# Design review: a minibinder against an ArdA family antirestriction protein

Target, an ArdA family antirestriction protein from Enterobacteriaceae: MHTVTTPAVYVGTYHKYNCGSLAGQWLDVTDFDDEAEFYAACRALHADEAEPELMFQDNEGFPSDMASECHINWAFVEAFKSAEENHQAVVGGLYRRLRF

Starting minibinder, 88 residues: SREALDRLVDEEFREMFHDGAAFEEALRRYAEVGKDAFFRELRERLLRRVRERVPLSAADRQHAERVMGKHFIRLYRDLEEELAARAR

The two are predicted to dock like this:
């Protein structure tokens, strides 16, 4: 589980925002296999709305131009996931050390 | 002005959470009553503090509540992270 550096967004809806509701949740965007899975999870959070208009009310772990209230640059998310996997594989050396 | 209202909301929120004892009490209450009840209570307390300083029109109240929501979303993250850290 990653804390402060992992890309995350607070997923609400414009309806709930305009009603003053805090209904929503922080989601770590790297927890999802792809963009479609992420958006499916977002809509499931707001299943009480027939056609939720998603609003990313806050974000963390994104460069300033890679997320907004209505957009996430998914290429950045995929690049982050690839860099994280490569870093773990290289730094860990786990396969060799386990054999030693 | 709206800018002055923003600063007042920010100031009152900061004063409510100025020290670690305030955060500890908030964490205890949050764990006791849950997200919805906790932030409903906090919104009412913060609105009361703001109204003691300036009169609020209906439009200004709505604006203040939106500004409060921004603070609450971040406080929510901080409370959840602390609970998770203590559960380990």
């Amino acid at each position: 589980m990653h804390t402060v550096t992992t890309p995350a967004v607070y997923v609400g809806t414009y309806h709930k925002y305009n009603c003053g509701s805090l209904a929503g949740q922080w989601l770590d965007v790297t927890d999802f296999d792809d963009e479609a899975e992420f958006y499916a999870a977002c809509r499931a959070l707001h299943a009480d709305e027939a056609e939720p208009e998603l609003m990313f009310q806050d974000n963390e772990g994104f460069p300033s131009d890679m997320a907004s209230e209505c957009h996430i640059n998914w290429a950045f998310v995929e690049a982050f996931k690839s860099a994280e996997e490569n870093h773990q594989a290289v730094v860990g050396g786990l396969y060799r050390r386990l054999r030693f | 002005s709206r800018e002055a209202l923003d600063r007042l909301v920010d100031e009152e929120f900061r004063e409510m959470f100025h020290d670690g004892a305030a955060f500890e009490e908030a964490l205890r209450r949050y764990a006791e009553v849950g997200k919805d009840a906790f932030f409903r209570e906090l919104r009412e307390r913060l609105l009361r503090r703001v109204r003691e300083r300036v009169p609020l029109s209906a439009a200004d109240r709505q604006h203040a509540e939106r500004v409060m929501g921004k603070h609450f979303i971040r406080l929510y993250r901080d409370l959840e992270e602390e609970l998770a850290a203590r559960a380990r």

The target site combined a loop around L22, the aromatic residues Y10, Y17 and W26, and a polar, acidic strand carrying Q57, D58 and E60. The starting binder met it with K35 and F39 from helix 3, and with R66, K70, F72, I73, R74, Y76 and R77 from helix 4.

All structures and outcomes here were computational predictions, judged at the interface rather than measured. Each variant was compared with the template, meaning the best design up to that point.

## 1. G69N/K70F

With G69N/K70F, predicted affinity for the target improved. G69 had only grazed target L22, whereas N69 packed against it and hydrogen-bonded to the target G20 backbone. Position 70 left target D58 to lay its new ring against target Y17. Either mutation could have outweighed the loss of binder K35's bond to the L22 backbone. Both entered the template.

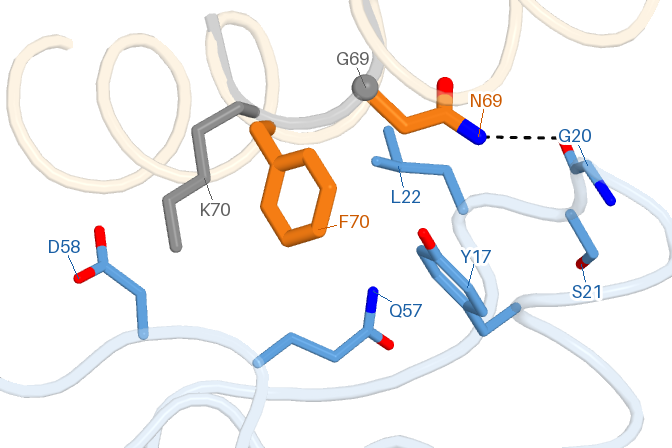
G69N/K70F near target Y17, G20, L22 and D58, with old side chains gray, new ones orange and target residues blue. These views use one predicted model apiece and draw its polar contacts as dashes; a bond that most other predictions lack is treated as absent in the text.

## 2. F38L/E65K

For the F38L/E65K variant, the computed strength of binding grew. Neither position made steady target contact before or after, although binder R74 gained packing on target W26, and binder R77 on target E60. A more positive binder may have suited the acidic site, but the contacts gave no direct explanation. Both mutations were kept.

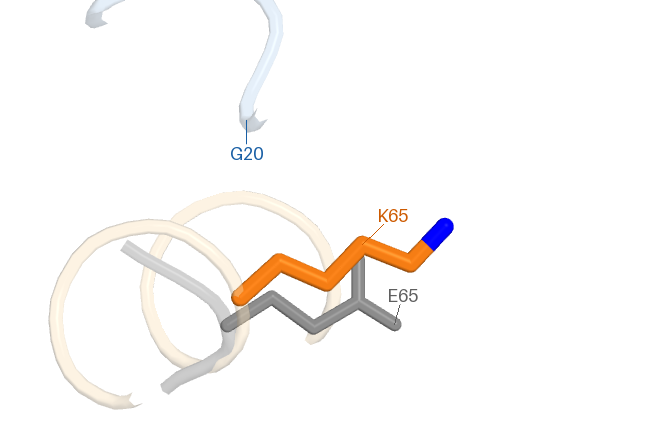
E65K shown with target G20.

## 3. V67T/M68I/F70K

Under V67T/M68I/F70K, the modelled interface became stronger. Positions 67 and 68 stayed without steady contact, while the restored K70 left target Y17 and Q57 for D58. The pose shifted: binder D36 gained hydrogen bonds to target S21 and the L22 backbone, as binder K35, R66 and N69 each lost a bond to the target backbone. This reseating may have produced the gain, and the variant became the template.

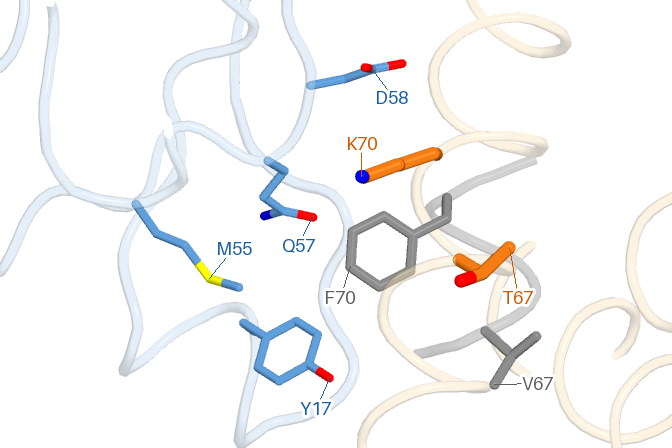
F70K and V67T with target Y17, M55, Q57 and D58.

## 4. R66A/F72R

The predicted grip of the R66A/F72R variant loosened sharply, and the binder could not be placed reliably. R66 had rested on target Y17 and formed a salt bridge with target E69, which alanine could not reproduce. F72 had only brushed target L22, but a charge there may have disturbed the binder's own packing. The template stood.

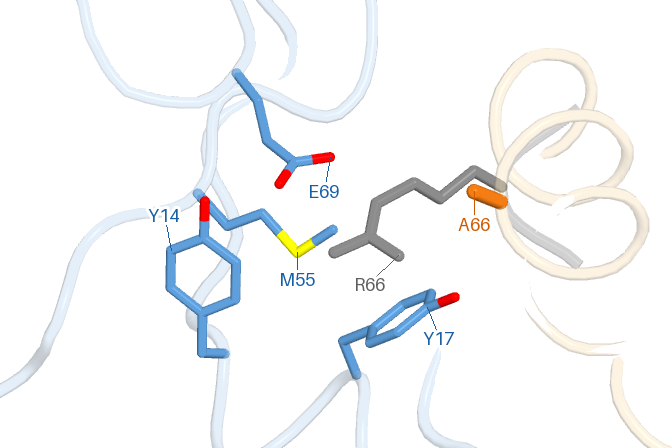
R66A laid onto the template's pose, with target Y14, Y17, M55 and E69.

## 5. Q62E/Y76F

With Q62E/Y76F, expected affinity improved. Q62 had scarcely reached target Y17, but E62 packed against it and formed a hydrogen bond, a natural pairing for a carboxylate and a tyrosine. F76 kept the contact with target L22 without needing a hydroxyl, and binder I73 gained packing on target D58. Both mutations were carried forward.

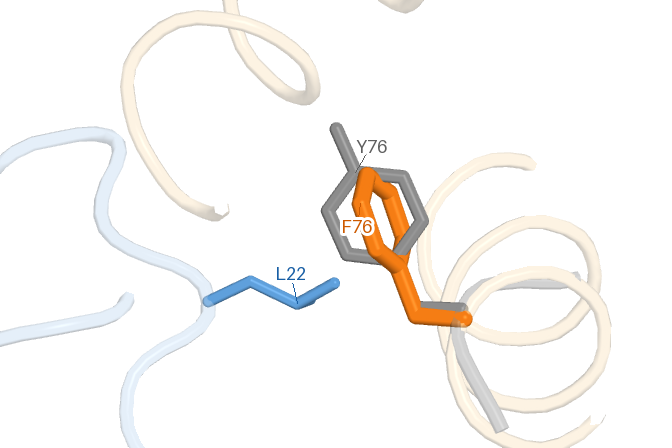
Y76F beside target L22.

## 6. F39W/R66E/I73M

For F39W/R66E/I73M, predicted binding strength shrank greatly. E66 lost the salt bridge to target E69 and most contact with Y17, probably leaving two acids poorly matched. W39 hydrogen-bonded to the target G20 backbone but packed only on L22, where F39 had also covered G20 and S21. M73 retained isoleucine's partners. No mutation could be blamed alone, and none was kept.

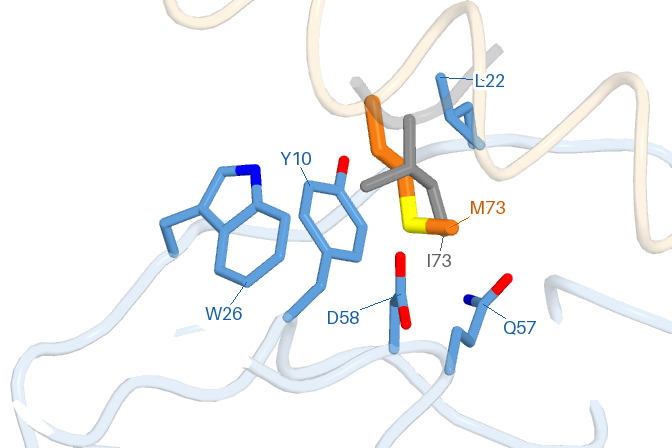
I73M among target Y10, L22, W26, Q57 and D58.

## 7. D36M/K65Q/I73L

Under D36M/K65Q/I73L, the computed interface became much weaker. M36 touched the target loop but lost aspartate's hydrogen bonds to S21 and the L22 backbone. L73 lost target W26 and D58, suggesting that shape mattered as well as hydrophobicity. Q65 added a bond to the target Y17 backbone, evidently too little to compensate. The template was retained.

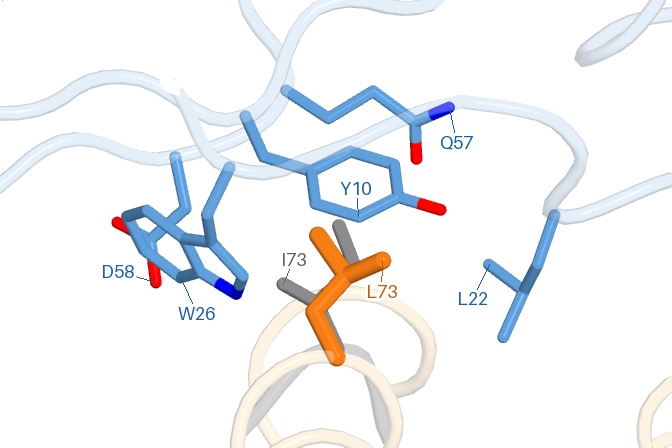
I73L with target Y10, L22, W26, Q57 and D58.

## 8. K35F/R66M

The modelled grip of K35F/R66M loosened greatly. F35 lay against target L22 and A23 but lacked lysine's hydrogen bond to Y10. M66 still met target Y17 but could not form the salt bridge to E69. Binder D36 and F39 also lost loop contacts. Nonpolar packing seemed a poor substitute for these polar interactions, and the pair was dropped.

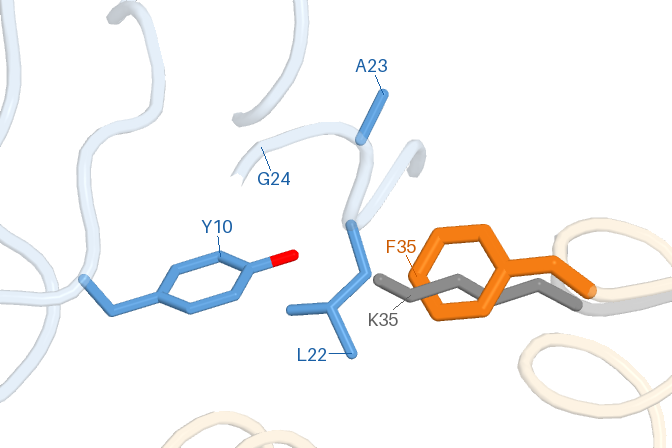
K35F near target Y10, L22, A23 and G24.

## 9. N69W/R74V

With N69W/R74V, predicted affinity worsened. W69 spread further across the target loop and kept a hydrogen bond to target Q57. V74, however, lost all of arginine's target contacts: packing on W26, salt bridges to D58 and E60, and a bond to the N59 backbone. That loss probably outweighed the added packing, and the template stayed.

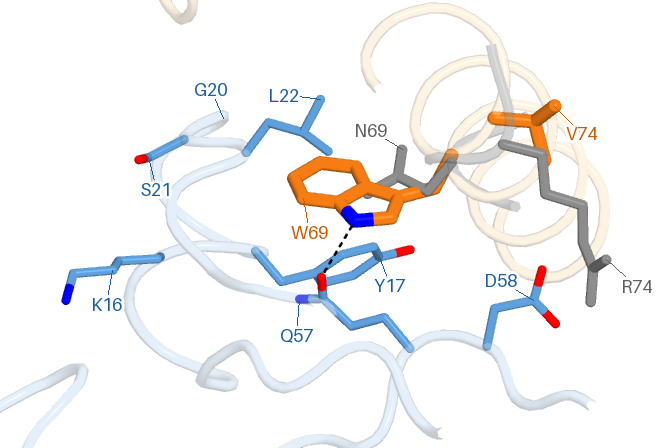
N69W/R74V with target Y17, G20, S21, L22, Q57 and D58.

## 10. E62M/F76Y

For E62M/F76Y, computed binding strength shrank. M62 lost the hydrogen bond to target Y17 and hardly touched it, while Y76 met target L22 as phenylalanine had. Binder N69 and I73 also lost some packing. This echoed variant 5 in suggesting a role for E62, although position 76 changed both times. Neither mutation was adopted.

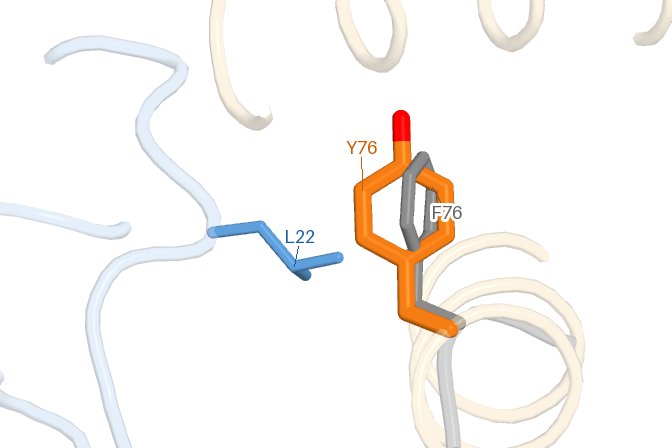
F76Y beside target L22.

## 11. K65V/F76W/R77M

Under K65V/F76W/R77M, the predicted interface became far weaker. V65 stayed on target Y17, and the larger W76 moved from target L22 to Y10. M77 kept target W26 but gave up the salt bridge to E60. Binder E62 and N69 also lost interactions with target Y17, so the cost may have been spread along helix 4. The template was unchanged.

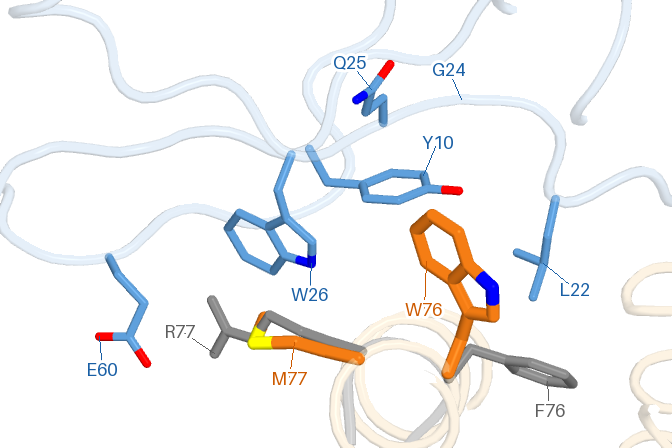
R77M and F76W with target Y10, L22, W26 and E60.

## 12. K70N/R77M

The expected grip of K70N/R77M loosened markedly. N70 still packed against target D58 and M77 against target W26, but the salt bridge to E60 disappeared, and binder N69 slipped off target L22. With packing preserved at both mutated positions, removing positive charge beside the acidic strand was the likeliest cause. The variant was set aside.

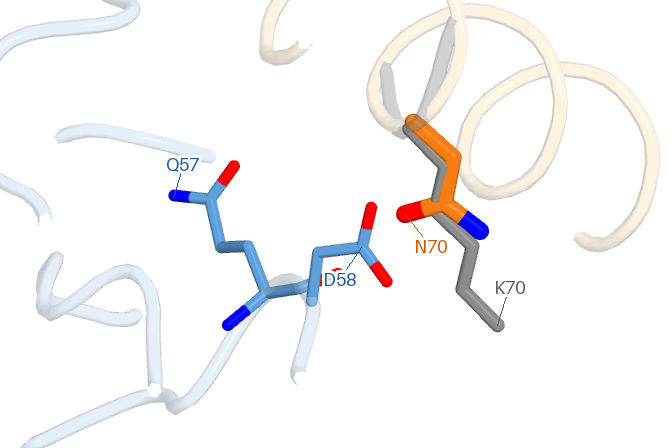
K70N near target Q57 and D58.

## 13. L27A/R40S

With L27A/R40S, predicted affinity was roughly maintained. Position 27, in binder helix 2, had no steady target contact in either form. The short S40 lost arginine's hydrogen bonds to the backbone of target C19 and G20, which suggested that those bonds contributed little on balance. The template remained as it was.

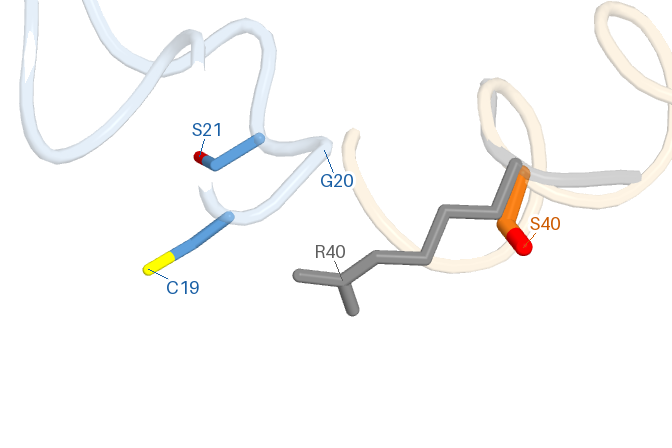
R40S with target C19, G20 and S21.

## 14. D36T/F76E/R77A

For D36T/F76E/R77A, modelled binding strength shrank steeply. T36 let go of target S21 and L22, A77 lost target W26 and E60, and E76 put a charge against the nonpolar target L22. Binder K35 lost its contacts too. A new bond from binder R43 to the target G20 backbone apparently could not offset losses on both helices. Nothing was carried forward.

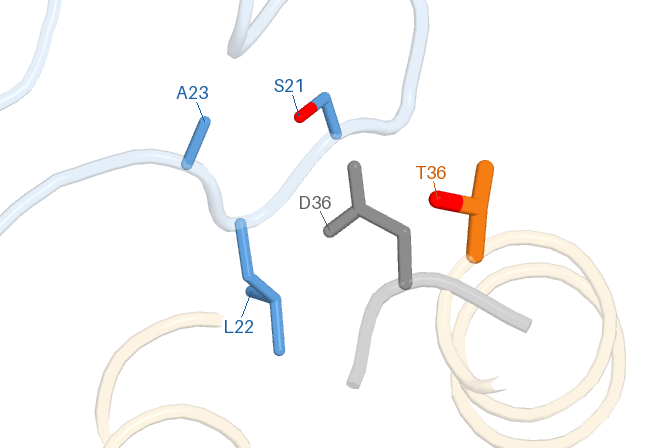
D36T beside target S21, L22 and A23.

## 15. D36Y/I73E

Under D36Y/I73E, the computed interface became much weaker, with no dependable binding pose. I73 had sat among target Y10, L22, W26, Q57 and D58, where a carboxylate would probably pay for burial beside another acid. A bulky tyrosine may also have fitted poorly where D36 had bonded to the target loop. The template stood.

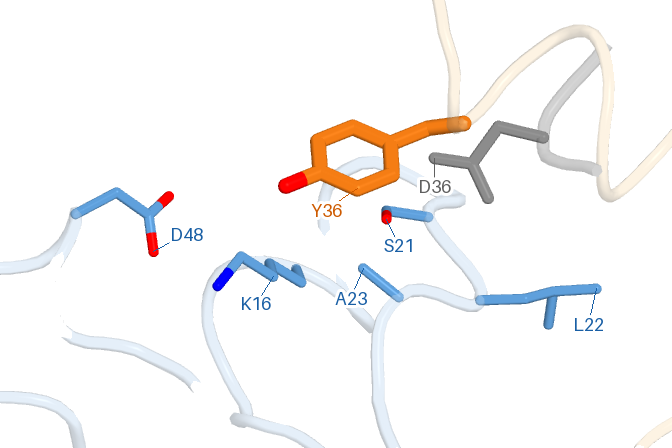
D36Y with target K16, S21, L22, A23 and D48.

## 16. R74H/R77K

The predicted grip of R74H/R77K loosened. Both residues still touched target W26, but H74 made hydrogen bonds to target D58 and E60 in place of salt bridges, and K77 lost its bridge to E60. Binder N69 and I73 also shed contacts. Arginine's reach and broad charged group seemed hard to replace, and neither mutation was kept.

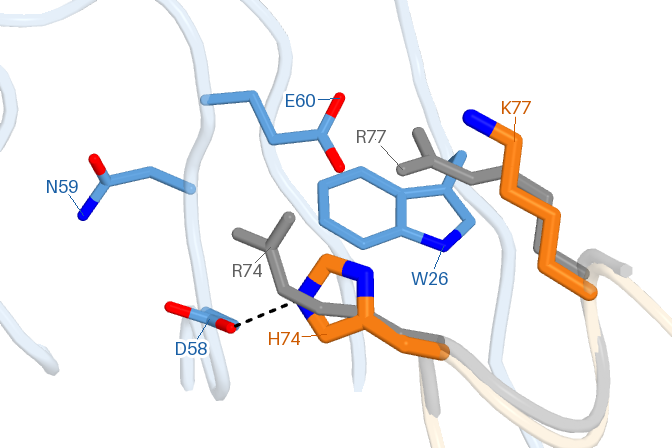
R74H/R77K with target W26, D58, N59 and E60.

## 17. K35V/R77H

With K35V/R77H, expected affinity worsened severely. Neither new residue held a steady target contact: V35 lost target Y10 and L22, and H77 lost target W26 and E60. Both were probably too short, and histidine is usually uncharged. Binder R74 also lost its bond to the target N59 backbone. The template was retained.

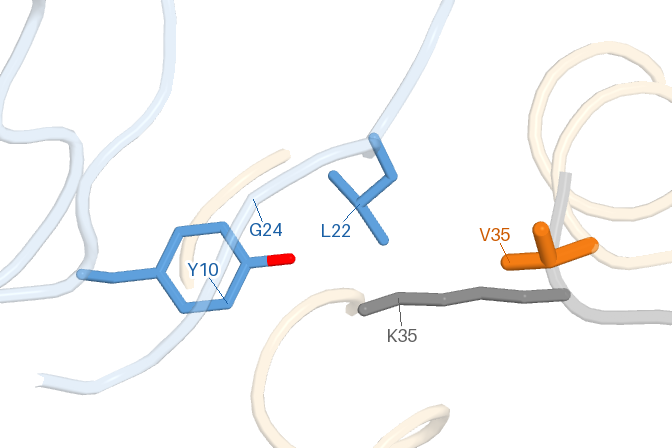
K35V near target Y10, L22 and G24.

## 18. N69E/I73V

For N69E/I73V, predicted binding strength shrank. The binder's new E69 kept target Y17 and the hydrogen bond to Q57 but left L22. V73, one carbon smaller than isoleucine, held target Y10 and L22 while losing W26, Q57 and D58. Thinner central packing plausibly explained the decline, and the pair was not adopted.

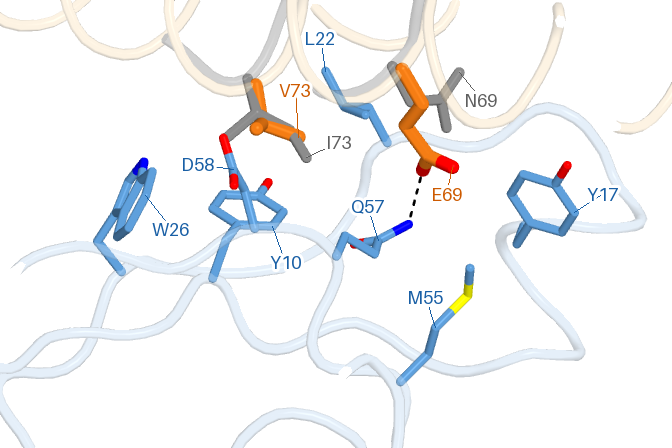
I73V and N69E with target Y10, Y17, L22, W26, Q57 and D58.

## The resulting design and the target's preferences

The best design was variant 5, predicted to bind far better than the start. It carried F38L/Q62E/E65K/V67T/M68I/G69N/Y76F, with position 70 returned to lysine.

Final sequence: SREALDRLVDEEFREMFHDGAAFEEALRRYAEVGKDALFRELRERLLRRVRERVPLSAADREHAKRTINKHFIRLFRDLEEELAARAR

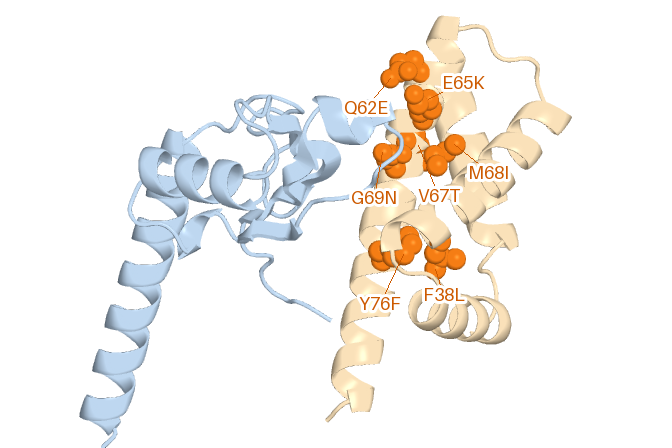
The whole final complex, with the target pale blue, the binder pale orange and side chains that differ from the start as orange spheres.

Because every variant combined mutations, individual roles remained inferences. At the center, the predictions favored isoleucine at binder position 73, spanning target Y10, L22, W26, Q57 and D58. They favored arginines at 74 and 77, which lay on target W26 while pairing with the acidic strand, and another at 66, serving target Y17 and E69. Binder K70 sat against target D58, though phenylalanine there had also appeared in an improved variant.

Around that center, the predictions favored hydrogen bonds from binder K35 to target Y10, D36 to target S21 and the L22 backbone, E62 to target Y17, and N69 to target Q57. Phenylalanines at binder positions 39 and 76 covered target L22, while binder L27 and R40 looked replaceable.

The predictions disfavored removing positive charge opposite the target's acids, reshaping or charging binder position 73, and exchanging the polar residues at 35, 36, 62 or 66 for nonpolar ones, even when the replacements still touched the target.